# Side-chain changes in a minibinder for ATP synthase subunit delta

The target was ATP synthase subunit delta from Myxococcota.

Target sequence: MIPGVIAKRYATALLELGSESGQLDTLVDEIGRAAETYEQSAELRTTFEDPLLTAQVKKTIMNDVSDRLGLGQTAKNTLGLLVDRRRIRALPAIAVRLRELADRKRGVVRAEVLTAMPLPEDYFERLQRELERVTGHRIALDRKLDTSLICGVVVRVGDTVYDGSLVARLKQMKESILPN

Starting binder sequence: MSSEERIDEAIDIAADFANAYRALDENPSEETREEYERNKRLFIEKLKKLSVDELEELLEEFIEDALMYPENEAGRELIKIVAEILYAKKANQ

Computed backbone of the complex, before any changes:
Amino acid sequence: MIPGVIAKRYATALLELGSESGQLDTLVDEIGRAAETYEQSAELRTTFEDPLLTAQVKKTIMNDVSDRLGLGQTAKNTLGLLVDRRRIRALPAIAVRLRELADRKRGVVRAEVLTAMPLPEDYFERLQRELERVTGHRIALDRKLDTSLICGVVVRVGDTVYDGSLVARLKQMKESILPN
Amino acid sequence: MSSEERIDEAIDIAADFANAYRALDENPSEETREEYERNKRLFIEKLKKLSVDELEELLEEFIEDALMYPENEAGRELIKIVAEILYAKKANQ
């Protein structure tokens, strides 16, 4: 299986379908949730890799999972096609690529946030809002834990890196871009 | 048939071959070997119908995939086969 090539093809088609229907954000979320479910369940992965199970049995299982996740018809059809073509292993790569394409279409800039320890959700909500104010773009946070960090947080937006006391640094940047 | 359609069909056949490669590698048997050889022949037949430019585009895509997924041995086998056919076509030009 060639996950990068498959992901490029499927994500491009899904972007077009979601854009035409006006439901791209929903589709991105649905495919992402399906991919997360697949990645988190060794039982599902083992089931879809079992050569003794027919394609029809695998599709029945996938339909049940899709119903439980509340997926719309486009997402359900996509998962069924992946099962039929024996490409379900590409689902995580498809979800990542679709999110990237949708973000580009919406003008969203992704920011990597490395933290030395788990932080509360409201910290990240404040961070996102402050980055949006400073950059002038909508921001999507990719959170990663990195216990090798000496102090708490490193944020990378494109080629720019921010570390240390985030609030103070964001205020400092704001003052340097828009003096008084 | 457009160049884009020929490339898409080649990618579909390549994906089927890569699955057959993995099946043979994980569960060697007469059945998995026969499926591997059948899918390999279909892939080579498709590649021979492609132009040099189309083969170069496929090779670039498969190299990008292999860089992203270096543990995927089927990806390296795909690159080897495409490269052999591409170079054979260039030698005959």

All structures and changes in binding described here were computed, and none was measured.

## The first and third helices

The first candidate, R22->F, was predicted to be harmless. In the binder's first helix, R22 had formed a salt bridge with target E49 while lying against the like-charged target R89. Phenylalanine made no lasting contact with the target, so the loss of an attraction may have been offset by relief from a repulsion. The starting design remained the parent, the best design so far and the basis for the next candidate.

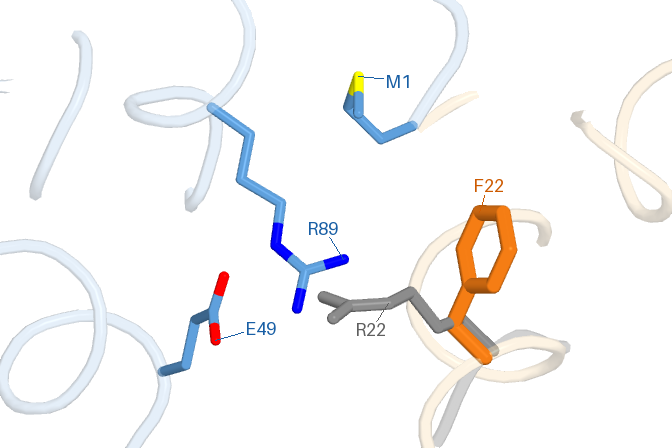
Binder mutation R22->F, with the old side chain in gray, the new one in orange, and target M1, E49 and R89 in blue. Here and below, any dashes link polar atoms that lie close in one sampled model; the text goes by what most predictions agree on, which may be fewer bonds.

The pair D8->W + D65->L was predicted to diminish binding greatly. Binder D8 had paired with target R9, while D65, in the third helix, had touched target I2 and V5 and hydrogen-bonded to the backbone of G4 and V5. Neither replacement could offer a carboxylate for those polar interactions. The candidate could not be placed reliably on the target, however, and the blame could not be divided between its mutations.

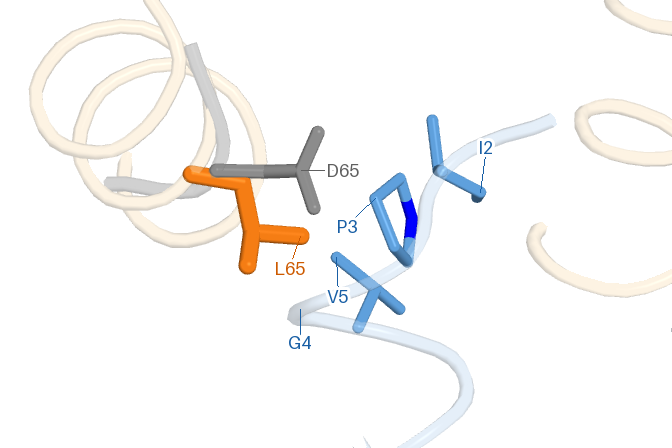
Binder mutation D65->L, laid onto the parent's pose, with target I2, P3, G4 and V5.

A18->F came out far behind in the prediction. The small alanine in the first helix had rested against target M1, and with phenylalanine there the complex had no dependable arrangement. The likely inference was that an aromatic ring did not fit where a methyl group had.

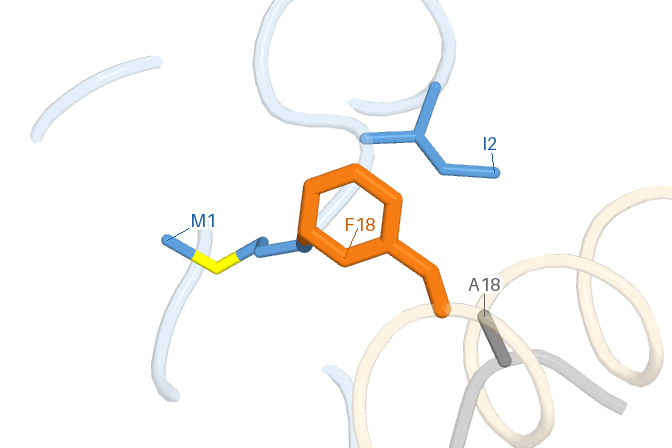
Binder mutation A18->F beside target M1 and I2.

Combining I11->V + A15->M left predicted binding about the same. Valine kept the contact with target V5 but not R9, and methionine reached target M1, R86 and R87 where alanine had met I2. Binder D8 switched its salt bridge from target R9 to R85 and R87, while binder A18 lost target M1 and binder N19 lost its hydrogen bond to the backbone of target R86. Gains and losses apparently balanced, and the parent was retained.

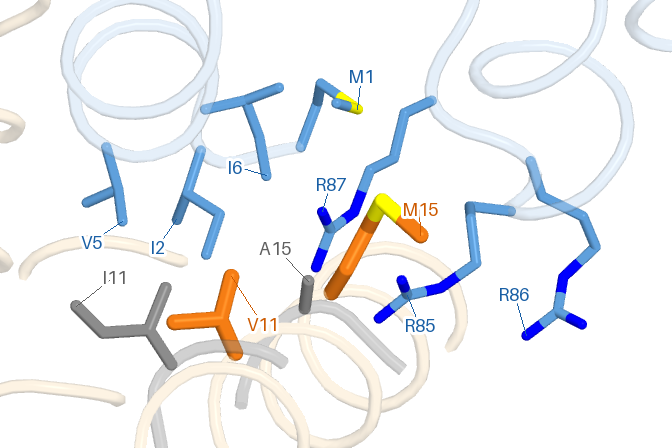
Binder mutations I11->V + A15->M among target M1, I2, V5, I6, R85, R86 and R87.

A15->L + D65->R was expected to hurt badly. No trustworthy placement emerged to show what became of the contact between binder A15 and target I2, or of the hydrogen bonds from binder D65 to the target backbone. Aspartate can accept hydrogen bonds from backbone amides at the start of a helix, where target G4 and V5 lay, and arginine cannot. This fitted both candidates that replaced D65, although each carried another mutation.

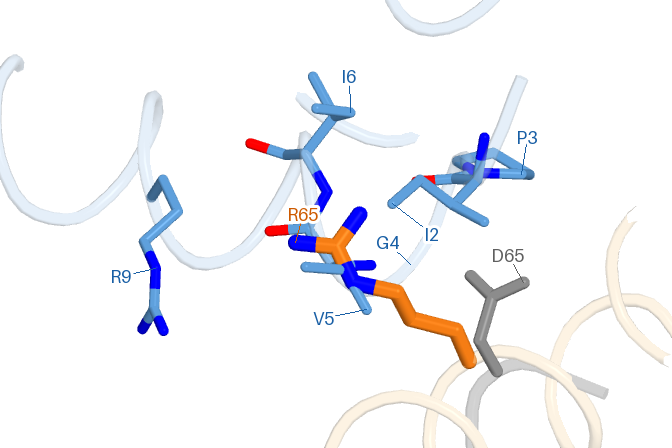
Binder mutation D65->R, superimposed on the parent's pose, with target I2, P3, G4, V5, I6 and R9.

## The loop and the first helix

E26->K + N72->Y was predicted to boost binding greatly. In the first helix, E26 had lacked a stable partner, whereas lysine formed a salt bridge with target E49. In the loop after the third helix, N72 had hydrogen-bonded to the backbone of target M1, and tyrosine instead lay against target M1, P3 and R89, as suits a broad ring. Binder Y69 also gained contact with target A93. This comparison could not apportion the credit, and both mutations passed into the new parent.

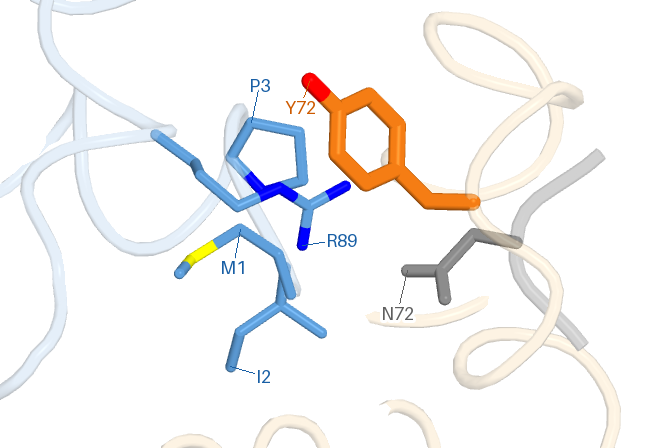
Binder mutation N72->Y with target M1, I2, P3 and R89.

Against that parent, I11->W + R22->A was predicted to be very harmful. Tryptophan kept isoleucine's contacts with target V5 and R9 and added I6 and R87. Alanine gave up the salt bridge to target E49 and only grazed R89. The indole's wider reach may have reflected crowding more than a good fit, but the effects of the two mutations were entangled.

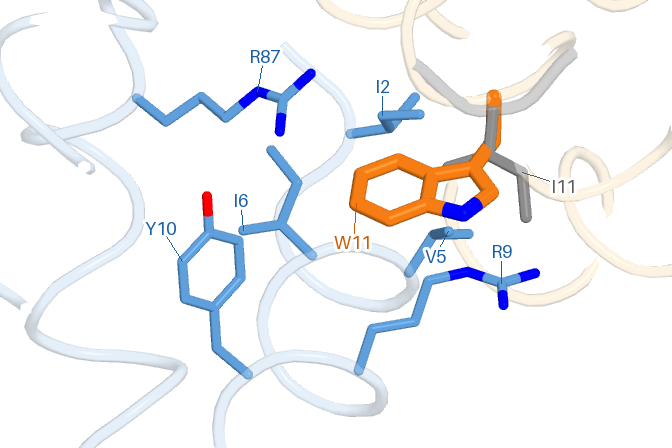
Binder mutation I11->W among target I2, V5, I6, R9, Y10 and R87.

K26->H came out level in the prediction, and the parent kept its lysine. Histidine, shorter and mostly uncharged, lost the salt bridge to target E49 and found no consistent replacement. That bridge therefore seemed to contribute little, which pointed to binder Y72 as the source of the earlier gain.

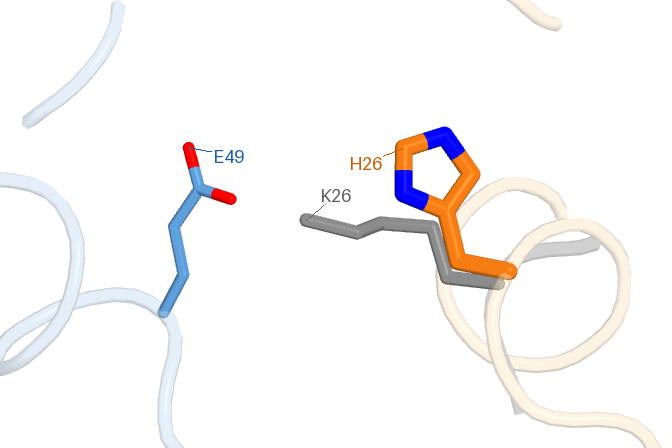
Binder mutation K26->H shown with target E49.

On its own, I11->W was expected to hurt severely. Isoleucine had sat against target V5 and R9, whereas the tryptophan candidate had no well-defined position on the target. Because binder R22 was intact this time, tryptophan alone was enough for a large predicted loss, probably because it was too bulky to fit against the target helix.

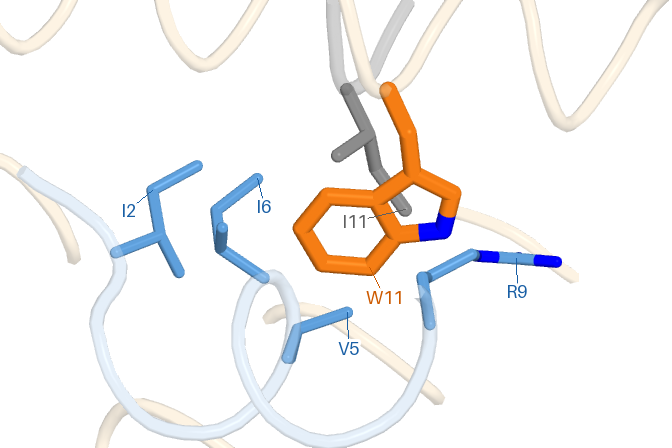
Binder mutation I11->W beside target I2, V5, I6 and R9.

## The first helix and the target's arginines

The charge reversal R22->E was predicted to be helpful. Where arginine had faced a like charge, glutamate formed a salt bridge with target R89, and it also touched target M1 and hydrogen-bonded to its backbone. Binder D12 gained a backbone hydrogen bond with target R87, and binder L78 met target I2. The bridges from binder positions 22 and 26 to target E49 were lost, and binder A18 and Y69 eased away from target M1 and A93, respectively. Since phenylalanine had removed the repulsion to no net effect, the benefit plausibly came from the new attractions. This candidate became the parent.

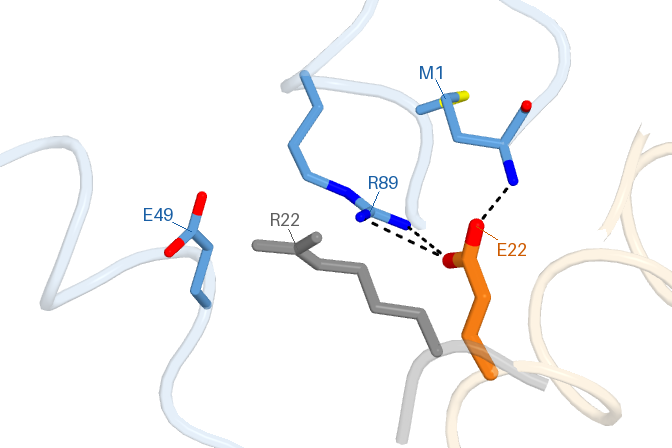
Binder mutation R22->E with target M1, E49 and R89.

I11->V came out ahead in the prediction and was carried forward. Valine touched target V5 and R9 just as isoleucine had, so the contacts did not explain the gain. The same mutation had been part of a neutral candidate earlier, but alongside A15->M and in a different parent.

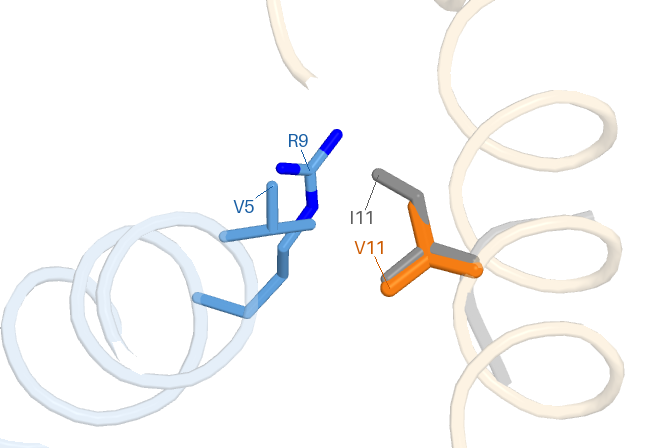
Binder mutation I11->V beside target V5 and R9.

Lengthening an acid with D8->E was predicted to be harmless. Glutamate preserved the salt bridge to target R9 and also lay along that residue. Elsewhere, target R87 lost its backbone hydrogen bond with binder D12 and a salt bridge with binder D16. Either acid seemed adequate at position 8, and the parent kept aspartate.

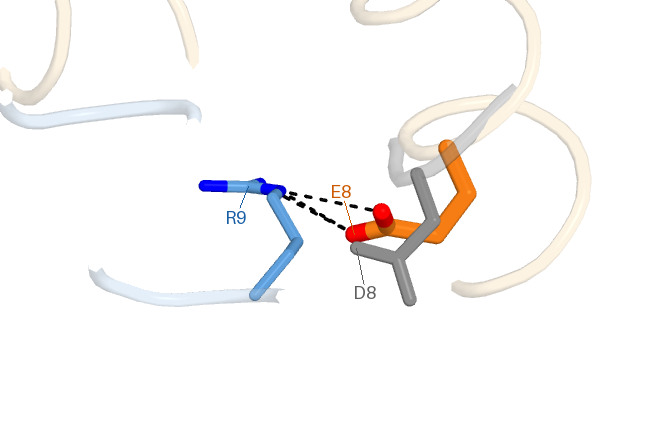
Binder mutation D8->E next to target R9.

## Around the target's N-terminal segment

The reversion Y72->N was predicted to diminish binding sharply. Asparagine recovered its hydrogen bond to the backbone of target M1 but surrendered the ring's contacts with M1 and P3, and binder Y69 lost touch with target G4. This single mutation isolated the value of the tyrosine, suggesting that covering these nonpolar residues was worth more than the hydrogen bond.

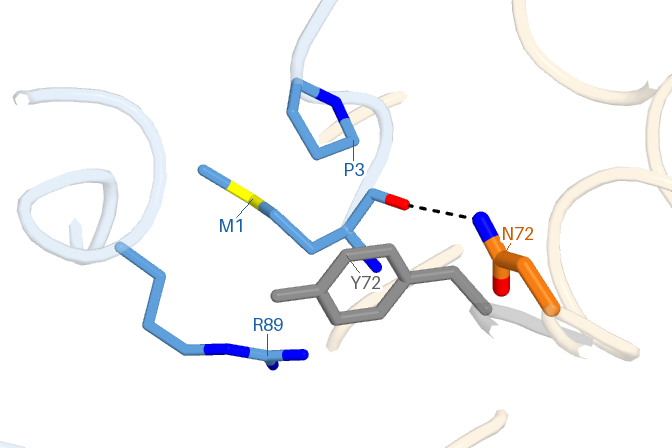
Binder mutation Y72->N with target M1, P3 and R89.

With D8->Q + V11->Q, the candidate fell far behind in the prediction. Binder Q8 touched target R9 and made a backbone hydrogen bond with it, but offered no charge, while Q11 retained target V5 and lost R9. Binder D12 picked up target R9 and binder A18 regained target M1, yet the salt bridges from binder E61 to target K8 and R9, and from binder D16 to target R87, disappeared. A disturbed charge network, a polar amide beside a nonpolar valine, or both could have been responsible.

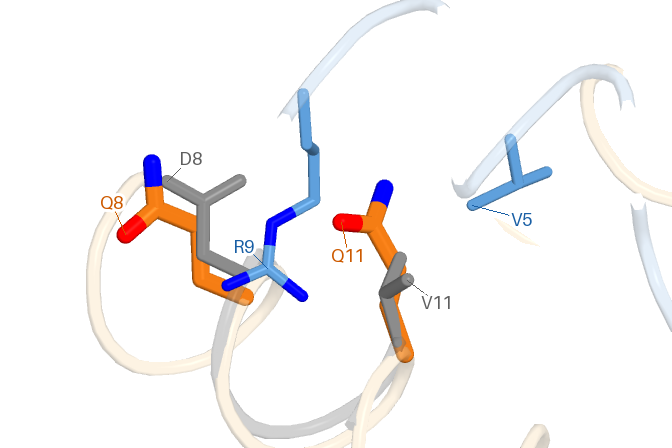
Binder mutations D8->Q + V11->Q beside target V5 and R9.

A18->L + Y72->L was expected to hurt. Leucine at position 18 reached target M1 and I2, where alanine had only brushed M1, and leucine at position 72 still met target M1 and P3. However, binder A15 lost target I2, and binder Y69 lost target G4. Added bulk at position 18 may have displaced its neighbor, or leucine may have been a poor substitute for the flat ring. Neither mutation was kept.

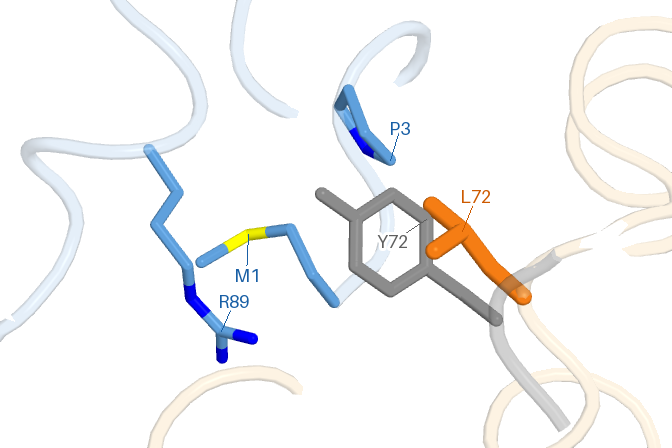
Binder mutation Y72->L with target M1, P3 and R89.

## The whole interface

The best design of the series carried I11->V + R22->E + E26->K + N72->Y. It came out far ahead of the start in predicted binding, and its interface was modelled with confidence.

Final binder sequence: MSSEERIDEAVDIAADFANAYEALDKNPSEETREEYERNKRLFIEKLKKLSVDELEELLEEFIEDALMYPEYEAGRELIKIVAEILYAKKANQ

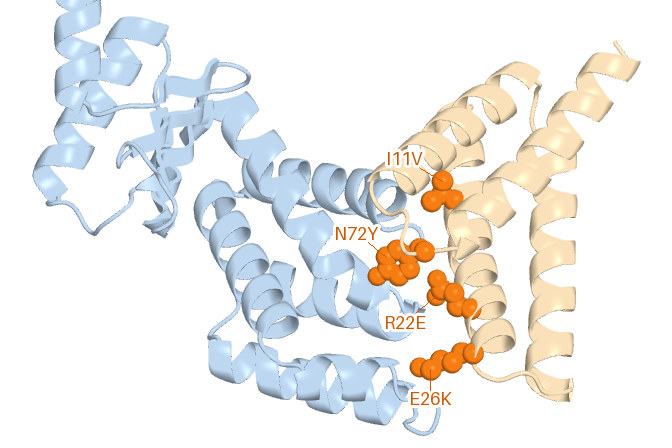
The final complex, with the target in pale blue, the binder in pale orange, and side chains that differ from the start as orange spheres.

The predictions favored a binder that covered the target's nonpolar N-terminal residues and met the surrounding positive charges with acids. The clearest preferences were for tyrosine at binder position 72 against target M1 and P3, glutamate at 22 opposite target R89, and a compact valine at 11 against target V5 and R9. Binder A15, F62, Y69 and L78 completed the nonpolar surface.

Binder D8 and E61 paired with target R9, E61 also with target K8, and binder D12 and D16 with the patch formed by target R85 and R87. Binder D65 held the backbone of target G4 and V5. The need for these acids was inferred, since none was removed alone. Position 8 accepted either acid, and position 26 did not need its salt bridge.

The predictions disfavored large aromatic side chains at binder positions 11 and 18, asparagine in place of Y72 and, on the evidence of paired mutations only, loss of the negative charge at 8 or 65.